The surface this binder covers runs from a set of β-strands, across a short loop and onto the neighbouring helices of its target, a putative RNase H-like HicB family nuclease from Desulfobotulus. The binder is a nanobody with three recognition loops, CDR1 to CDR3, numbered sequentially rather than by an antibody scheme. All structures and outcomes here are computed, not measured.

Target sequence: MQYYYAVFEVGEEGFTEVYFPDIPGCVTFGKDWDEAFRMATDALAASLAGLDKKPTASPRENILSQTNGGDVVPVILDSRIMRSYEKSVRVNVSIPESLLREIDTFRGKHGKTRSGLLAEAISTYLEENAQA

Starting nanobody: QVQLQESGGGLVQAGGSLRLSCAASGSIEGILLMGWYRQAPGKEREFVATITRFGRLQYADSVKGRFTISRDNAKNTVYLQMNSLKPEDTAVYYCAVRLPHVPPFSRYEDYWGQGTQVTVSS

Predicted complex (target, then binder):
């Protein structure tokens, strides 16, 4: 599980500003803490999407030594959000006809596209079988 | 929907100074940060400096102490004062602005200028 520390500070006009010391340019804000946290999770994933080499995550104590009294909060790099920022590539695949019918039935009940369901299923399989 | 107008690039001798400007116009409500990136021939675009809407500054280690970023909020213009320029600062400098996407989706929308050439001769 990869995460980075963010700093949350109440700024002018009462907004909560968020920045990531390890990721220059990764900043956001929210009208309150809840919005700022959701925005931080998204901003982290968006900033790192598609990078071959991600910045090194600093330990909390290093972040604390650099901050001036903001809240230091761990934010998980959400792989699903990160993939949503990546460019889609069109590919051709062959799927057994009966399996395709099962896919279409399932996605119809759950409001999903073929591509969406396939991507979700493949992501789940890869995560469950990472290092297996 | 966002227009960026960059200016201030050019040719300068080592040790000299340049000041870059970038004015943002159009649908610019909610600009989260403004900043500068640069790309030298054959290299990846690299971070130089940013300033958030609330005034927090960040600099690349390679430019700290030599470059100063500032912002005129009334004009939505960002400036990069570049002092003590070195030949390795030669690059195309790109202005960038980042806006938050419409809630509940927190995706960024990034806009880039066309770039301005900075050339530092030895």
């Amino acid at each position: 599980m990869q995460y980075y520390y963010a700093v949350f500070e109440v700024g002018e006009e009462g907004f909560t500003e968020v920045y990531f010391p390890d990721i220059p340019g990764c900043v956001t804000f929210g009208k309150d803490w809840d919005e700022a946290f959701r925005m931080a999770t998204d901003a982290l994933a968006a900033s790192l999407a598609g990078l071959d080499k991600k910045p090194t995550a600093s330990p909390r104590e290093n972040i604390l030594s650099q901050t001036n009294g903001g809240d230091v909060v761990p934010v998980i790099l959400d792989s699903r959000i990160m993939r949503s920022y990546e460019k889609s590539v069109r590919v051709n695949v062959s799927i057994p006809e009966s399996l395709l019918r099962e896919i279409d039935t399932f996605r119809g009940k759950h409001g999903k596209t073929r591509s969406g369901l396939l991507a979700e299923a493949i992501s789940t399989y890869l995560e469950e079988n990472a290092q297996a | 929907q966002v227009q960026l107008q960059e200016s201030g690039g050019g040719l300068v001798q080592a040790g000299g100074s340049l000041r870059l400007s970038c004015a943002a116009s159009g649908s610019i409500e909610g600009i989260l940060l403004m900043g500068w990136y640069r790309q030298a021939p054959g290299k990846e675009r690299e971070f130089v400096a940013t300033i958030t809407r609330f005034g927090r500054l960040q600099y690349a280690d390679s430019v700290k102490g030599r470059f100063t970023i500032s912002r005129d909020n009334a004009k939505n213009t960002v400036y990069l004062q570049m002092n003590s320029l070195k030949p390795e600062d030669t690059a195309v400098y790109y202005c960038a602005v980042r806006l938050p996407h419409v809630p509940p989706f927190s995706r960024y929308e990034d806009y880039w200028g066309q770039g301005t050439q900075v050339t530092v001769s030895s």

Each mutant is compared with the baseline, the best design so far. Replacements are always in the binder.

The first mutant changes leucine 33 to arginine in CDR1 and serine 106 to leucine in CDR3. Bearing these replacements, the binder is predicted to bind less strongly. Neither it nor the starting design settles into a reliable pose, so contacts cannot explain the difference.

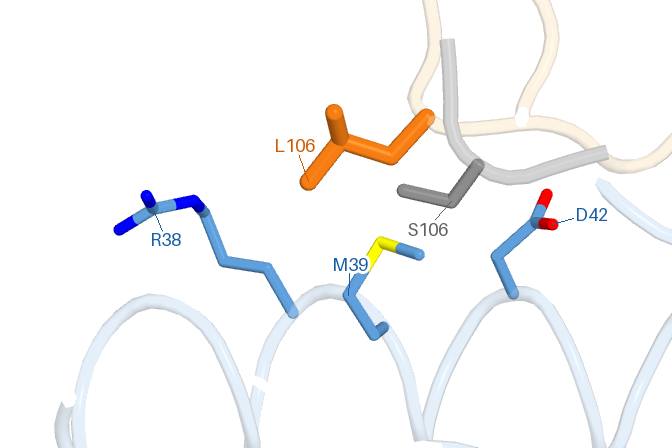
Serine 106 to leucine near target Arg38, Met39 and Asp42, with the old side chain gray, the new one orange and target residues blue. The close-ups each come from a single predicted structure, whose polar contacts are dashed; only those that persist from model to model count as bonds in the text.

Changing phenylalanine 54 to valine and arginine 56 to glycine in CDR2, with serine 106 to threonine, is a predicted loss for binding. Placement remains uncertain, and the starting design stays the baseline.

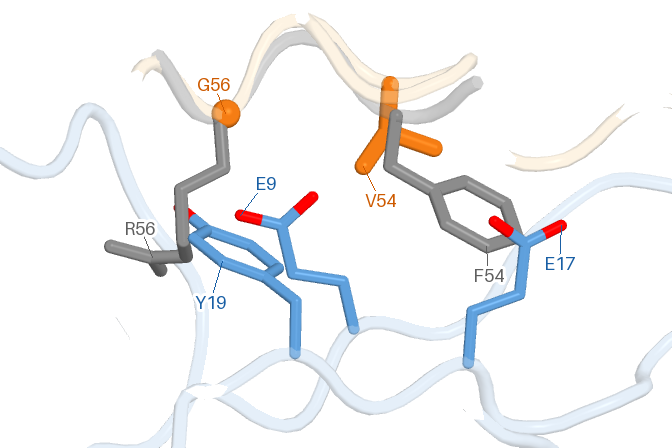
Phenylalanine 54 to valine and arginine 56 to glycine near target Glu9, Glu17 and Tyr19, with the old binder laid onto the new pose.

Leucine 32 to alanine in CDR1, with proline 100 to alanine, valine 102 to glutamine and aspartate 110 to tyrosine in CDR3, is expected to raise affinity greatly. A credible pose emerges. The binder's Ala32 and Gln102 rest against target Phe29, while its Ala100 grazes target Thr28, Phe29 and Met39. The new Tyr110 lies against the target's helical Ala46 and Ser47 and hydrogen-bonds to the serine. A ring may suit these small residues better than a carboxylate, though no replacement can be credited alone. All four enter the baseline.

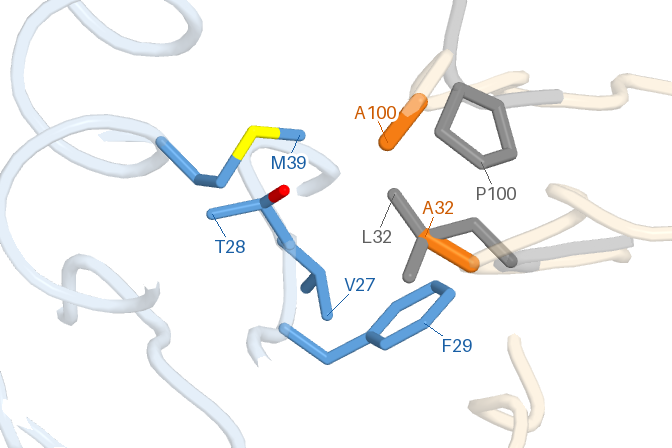
Leucine 32 to alanine and proline 100 to alanine beside target Val27, Thr28, Phe29 and Met39.

The mutant with threonine 52 to lysine, phenylalanine 54 to isoleucine and tyrosine 110 to tryptophan is predicted to perform far worse than the baseline. It has no dependable pose. In the baseline, the binder's Thr52 hydrogen-bonds to target Glu17 and touches Val27, while its Phe54 lies against target Phe15, Glu17 and Phe29. Lysine complements glutamate in charge but may be too long here, and tryptophan lacks the tyrosine hydroxyl.

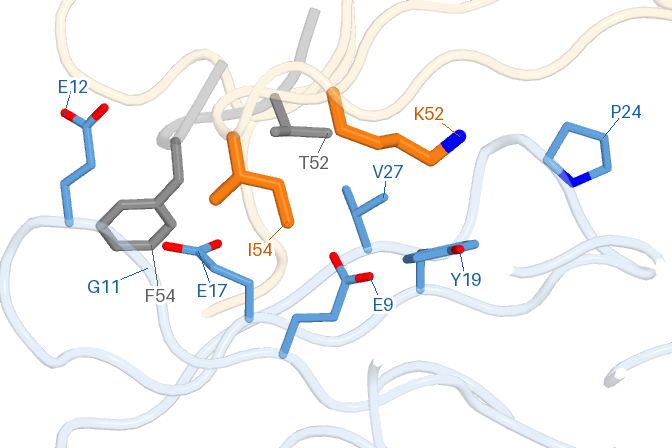
Phenylalanine 54 to isoleucine and threonine 52 to lysine, with target residues including Glu17, Tyr19 and Val27.

Bearing isoleucine 31 to leucine, leucine 33 to phenylalanine, threonine 52 to phenylalanine and arginine 107 to tyrosine, the binder is predicted to bind much less strongly. Its placement becomes uncertain. Binder Ile31 only brushes target Phe29 in the baseline, but positions 33 and 52 both meet target Val27, where rings could cause crowding. The mutant also gives up Arg107, which hydrogen-bonds to the backbone of target Ser84 and leans on Tyr85.

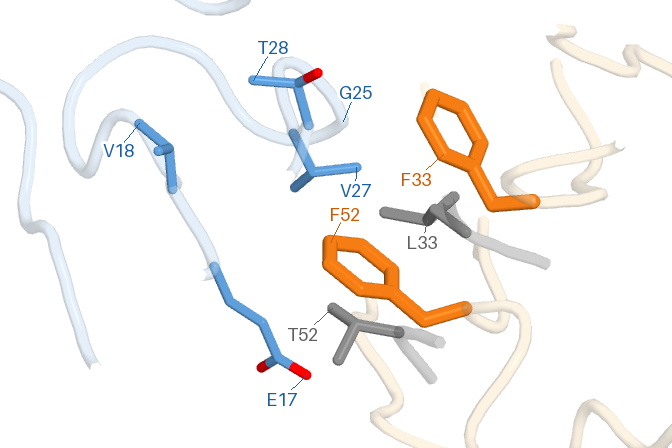
Threonine 52 to phenylalanine and leucine 33 to phenylalanine, with target residues including Glu17, Gly25 and Val27.

Alanine 32 to tyrosine, phenylalanine 54 to serine and arginine 98 to aspartate in CDR3 together make a predicted loss for binding. The binder's Tyr32 reaches target Phe15, Glu17 and Phe29, its Ser54 hydrogen-bonds to Glu17, and its Asp98 meets Phe29. However, the pose shifts, and binder Thr52 loses target Val27. The new contacts apparently do not make up for the old arrangement.

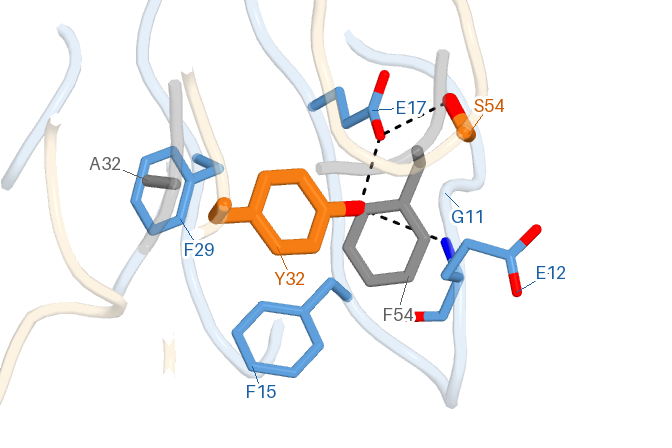
Alanine 32 to tyrosine and phenylalanine 54 to serine near target Glu12, Phe15, Glu17 and Phe29, with the old binder laid onto the new pose.

Combining threonine 52 to asparagine, arginine 53 to serine, arginine 107 to lysine and tyrosine 108 to glycine is expected to lower affinity sharply. No trustworthy pose remains. In the baseline, binder Arg53 rests on target Phe29, and binder Tyr108 links several parts of the site, hydrogen-bonding to the backbone of target Gly25 and Val27 while lying against Ala43, Ala46 and Tyr85. Removing that ring is a plausible cause, though not an isolated one.

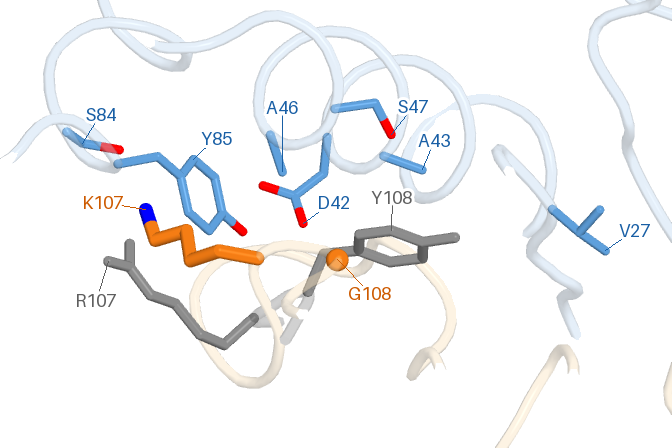
Tyrosine 108 to glycine and arginine 107 to lysine near target Val27, Ala43, Ala46, Ser84 and Tyr85, with the mutant laid onto the earlier pose.

The mutant with histidine 101 to arginine, tyrosine 108 to glutamate and tyrosine 110 to glycine performs far worse than the baseline in the prediction. Binder Arg101 presses on target Met39, which histidine only skims, but neither Glu108 nor Gly110 keeps a stable hold, and the binder shifts. Neither a carboxylate nor a bare backbone seems able to cover the helix as the rings do.

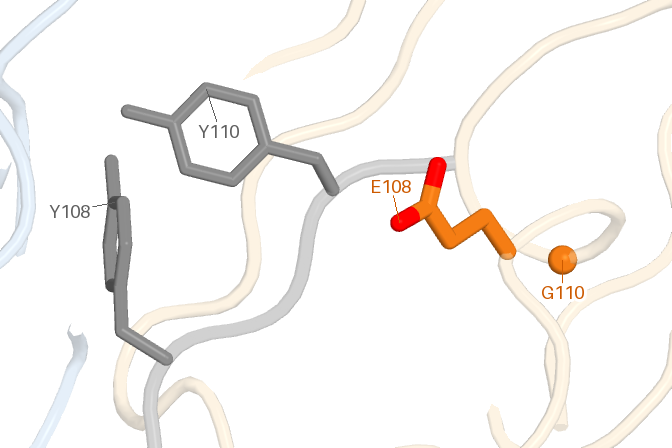
Tyrosine 108 to glutamate and tyrosine 110 to glycine, with the old binder laid onto the new pose and no target residue close enough to draw.

Bearing leucine 33 to glycine and threonine 52 to serine, the binder is predicted to bind more strongly. Its Ser52 keeps the hydrogen bond to target Glu17, while Gly33 gives up leucine's contact with target Gly25 and only grazes Val27. Binder Thr50 now meets target Gly25, and binder Gln58 touches Pro24 and hydrogen-bonds to the Gly25 backbone. Less bulk probably lets CDR2 settle against the target loop. Both replacements join the baseline.

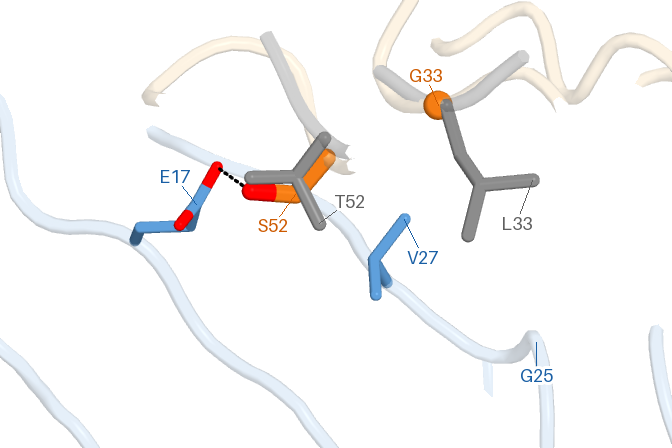
Threonine 52 to serine and leucine 33 to glycine beside target Glu17, Gly25 and Val27.

Arginine 98 to lysine, proline 103 to phenylalanine and tyrosine 108 to phenylalanine amount to a large predicted loss for binding. Binder Lys98 gains a hydrogen bond to the target's Gly25 backbone, but Phe103 loses proline's contact with target Glu35 and Met39. Binder Phe108 still covers the helix, yet without a hydroxyl it loses the bond to the target's Val27 backbone. Either loss could be responsible.

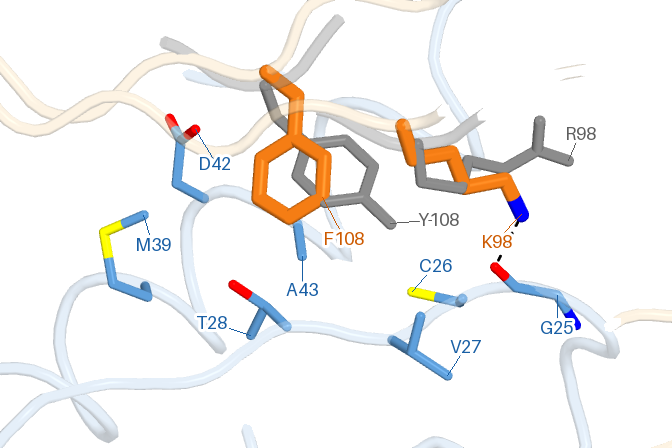
Tyrosine 108 to phenylalanine and arginine 98 to lysine, with target residues including Gly25, Val27, Asp42 and Ala43.

Glycine 30 to aspartate in CDR1, with arginine 107 to asparagine and tyrosine 108 to proline, is expected to lower affinity greatly. Binder position 30 still just brushes target Phe29. The shorter Asn107 lets go of target Ser84 and Tyr85, Pro108 retains only Tyr85, and the pose moves. Proline has neither an aromatic ring nor a backbone NH, so it probably cannot anchor CDR3.

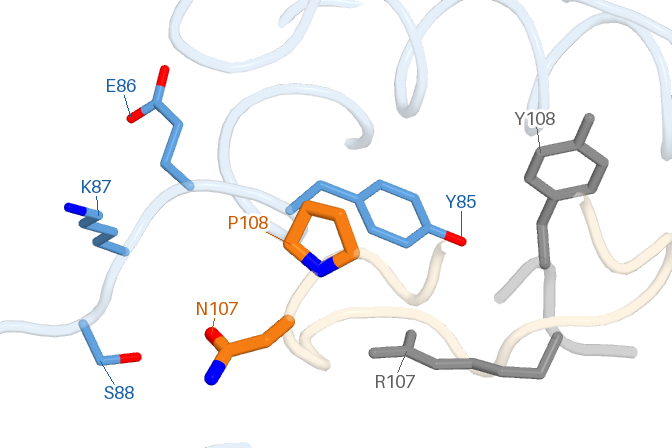
Tyrosine 108 to proline and arginine 107 to asparagine near target Tyr85 through Ser88, with the old binder laid onto the new pose.

The mutant with alanine 32 to proline, arginine 53 to leucine, glutamine 102 to leucine and tyrosine 110 to phenylalanine is predicted to perform worse than the baseline. Binder Pro32 adds contact with target Thr28, and Leu102 trades target Phe29 for Glu35 and Met39. Binder Leu53 and Phe110 stay in contact but lose hydrogen bonds to target Glu17 and Ser47, respectively. This suggests that greasy contact cannot simply stand in for polar bonds here.

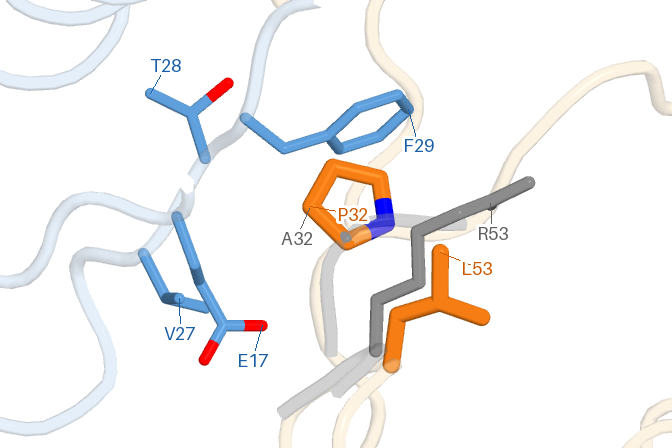
Alanine 32 to proline and arginine 53 to leucine beside target Glu17, Val27, Thr28 and Phe29.

Bearing isoleucine 31 to valine, arginine 56 to glycine, tyrosine 108 to isoleucine and tyrosine 110 to tryptophan, the binder is predicted to bind far less strongly. It can no longer be placed reliably. Besides both tyrosines, it gives up Arg56, which forms a salt bridge with target Glu9 and hydrogen-bonds to Tyr19 in the baseline. The damage cannot be assigned to any one change.

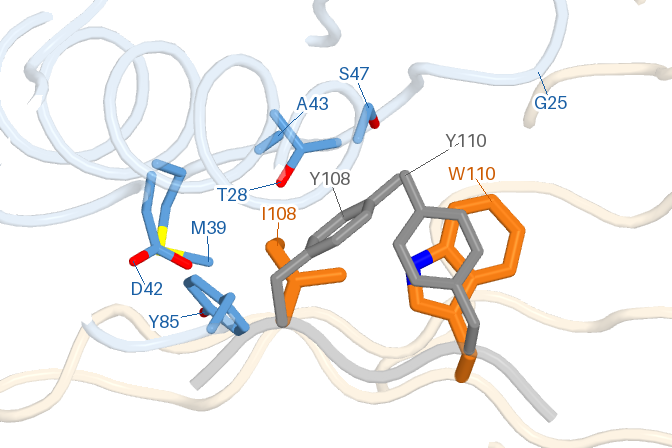
Tyrosine 108 to isoleucine and tyrosine 110 to tryptophan, with target residues including Met39, Ala43, Ser47 and Tyr85.

Glutamine 58 to glutamate, arginine 98 to asparagine and glutamate 109 to phenylalanine together are a predicted gain for binding. Binder Glu58 keeps glutamine's contacts with target Pro24 and Gly25. The compact amide of Asn98 hydrogen-bonds to the target's Gly25 backbone, which arginine merely skims, and binder Gln102 gains a bond to the Phe29 backbone. These bonds may help, although Lys98 also bonded to Gly25 in a mutant that fared poorly. Position 109 makes no lasting contact before or after, so its role is unexplained. All three are carried forward.

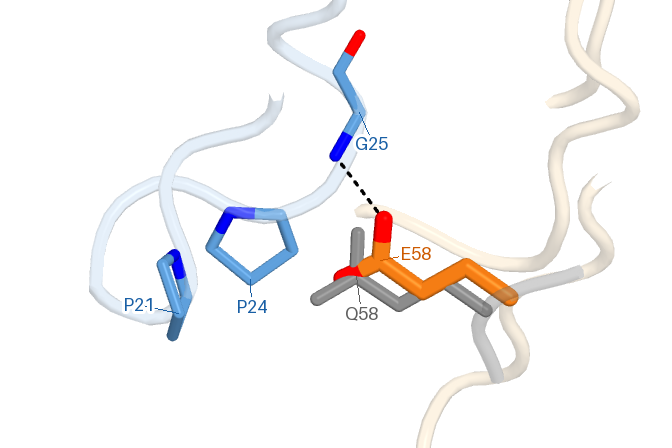
Glutamine 58 to glutamate beside target Pro21, Pro24 and Gly25.

Glycine 30 to serine with phenylalanine 54 to isoleucine is expected to leave affinity about intact. Binder Ser30 grazes target Phe29 as glycine does. Binder Ile54 loses target Phe15 and Phe29 but touches Gly11 and Glu17, so the ring appears dispensable in this setting. The baseline stays.

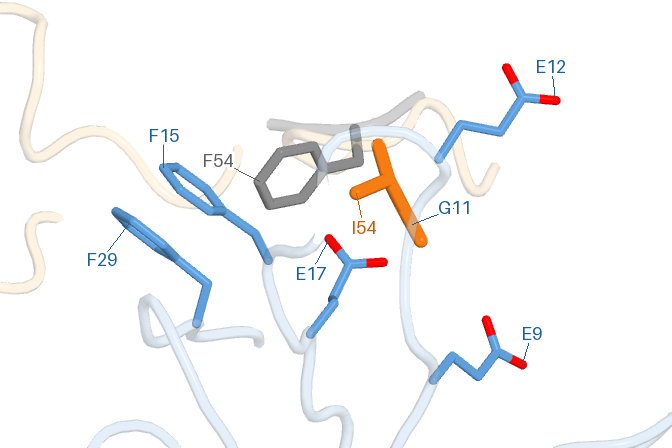
Phenylalanine 54 to isoleucine, with target residues including Gly11, Phe15, Glu17 and Phe29.

The best design overall is the one completed by Glu58, Asn98 and Phe109. It has a confidently modelled interface and is predicted to bind far better than the start.

Final nanobody: QVQLQESGGGLVQAGGSLRLSCAASGSIEGIAGMGWYRQAPGKEREFVATISRFGRLEYADSVKGRFTISRDNAKNTVYLQMNSLKPEDTAVYYCAVNLAHQPPFSRYFYYWGQGTQVTVSS

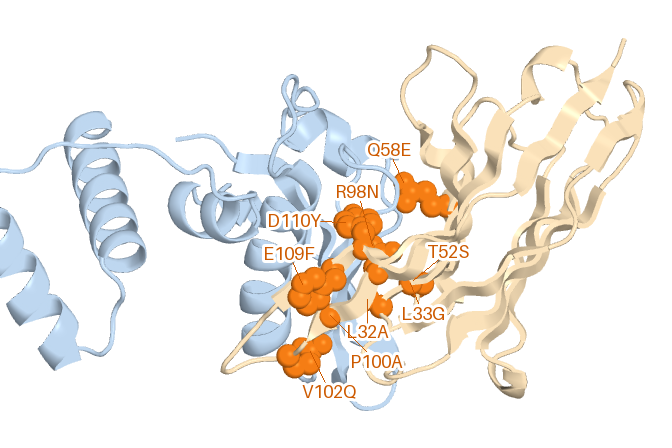
The final complex, with the target pale blue, the binder pale orange and side chains that differ from the start as orange spheres.

On the target's helices, the predictions favor tyrosines at binder positions 108 and 110, whose rings cover small residues and whose hydroxyls can reach the Val27 backbone and Ser47. Alongside them, binder Arg107 holds target Ser84 and Tyr85, and binder Pro103 rests on Glu35, Arg38 and Met39.

On the strands and loop, the predictions favor small binder residues facing target Val27 and Phe29: Ala32, Gly33 and Ser52, the last bonding to target Glu17. They also favor polar side chains at binder positions 58, 98 and 102, facing the target's exposed backbone at Gly25 and Phe29. Binder position 54 tolerates phenylalanine or isoleucine.

The changes to avoid are added bulk at binder positions 33 and 52 and loss of Arg107 or either CDR3 tyrosine, remembering that each was tried only alongside other replacements.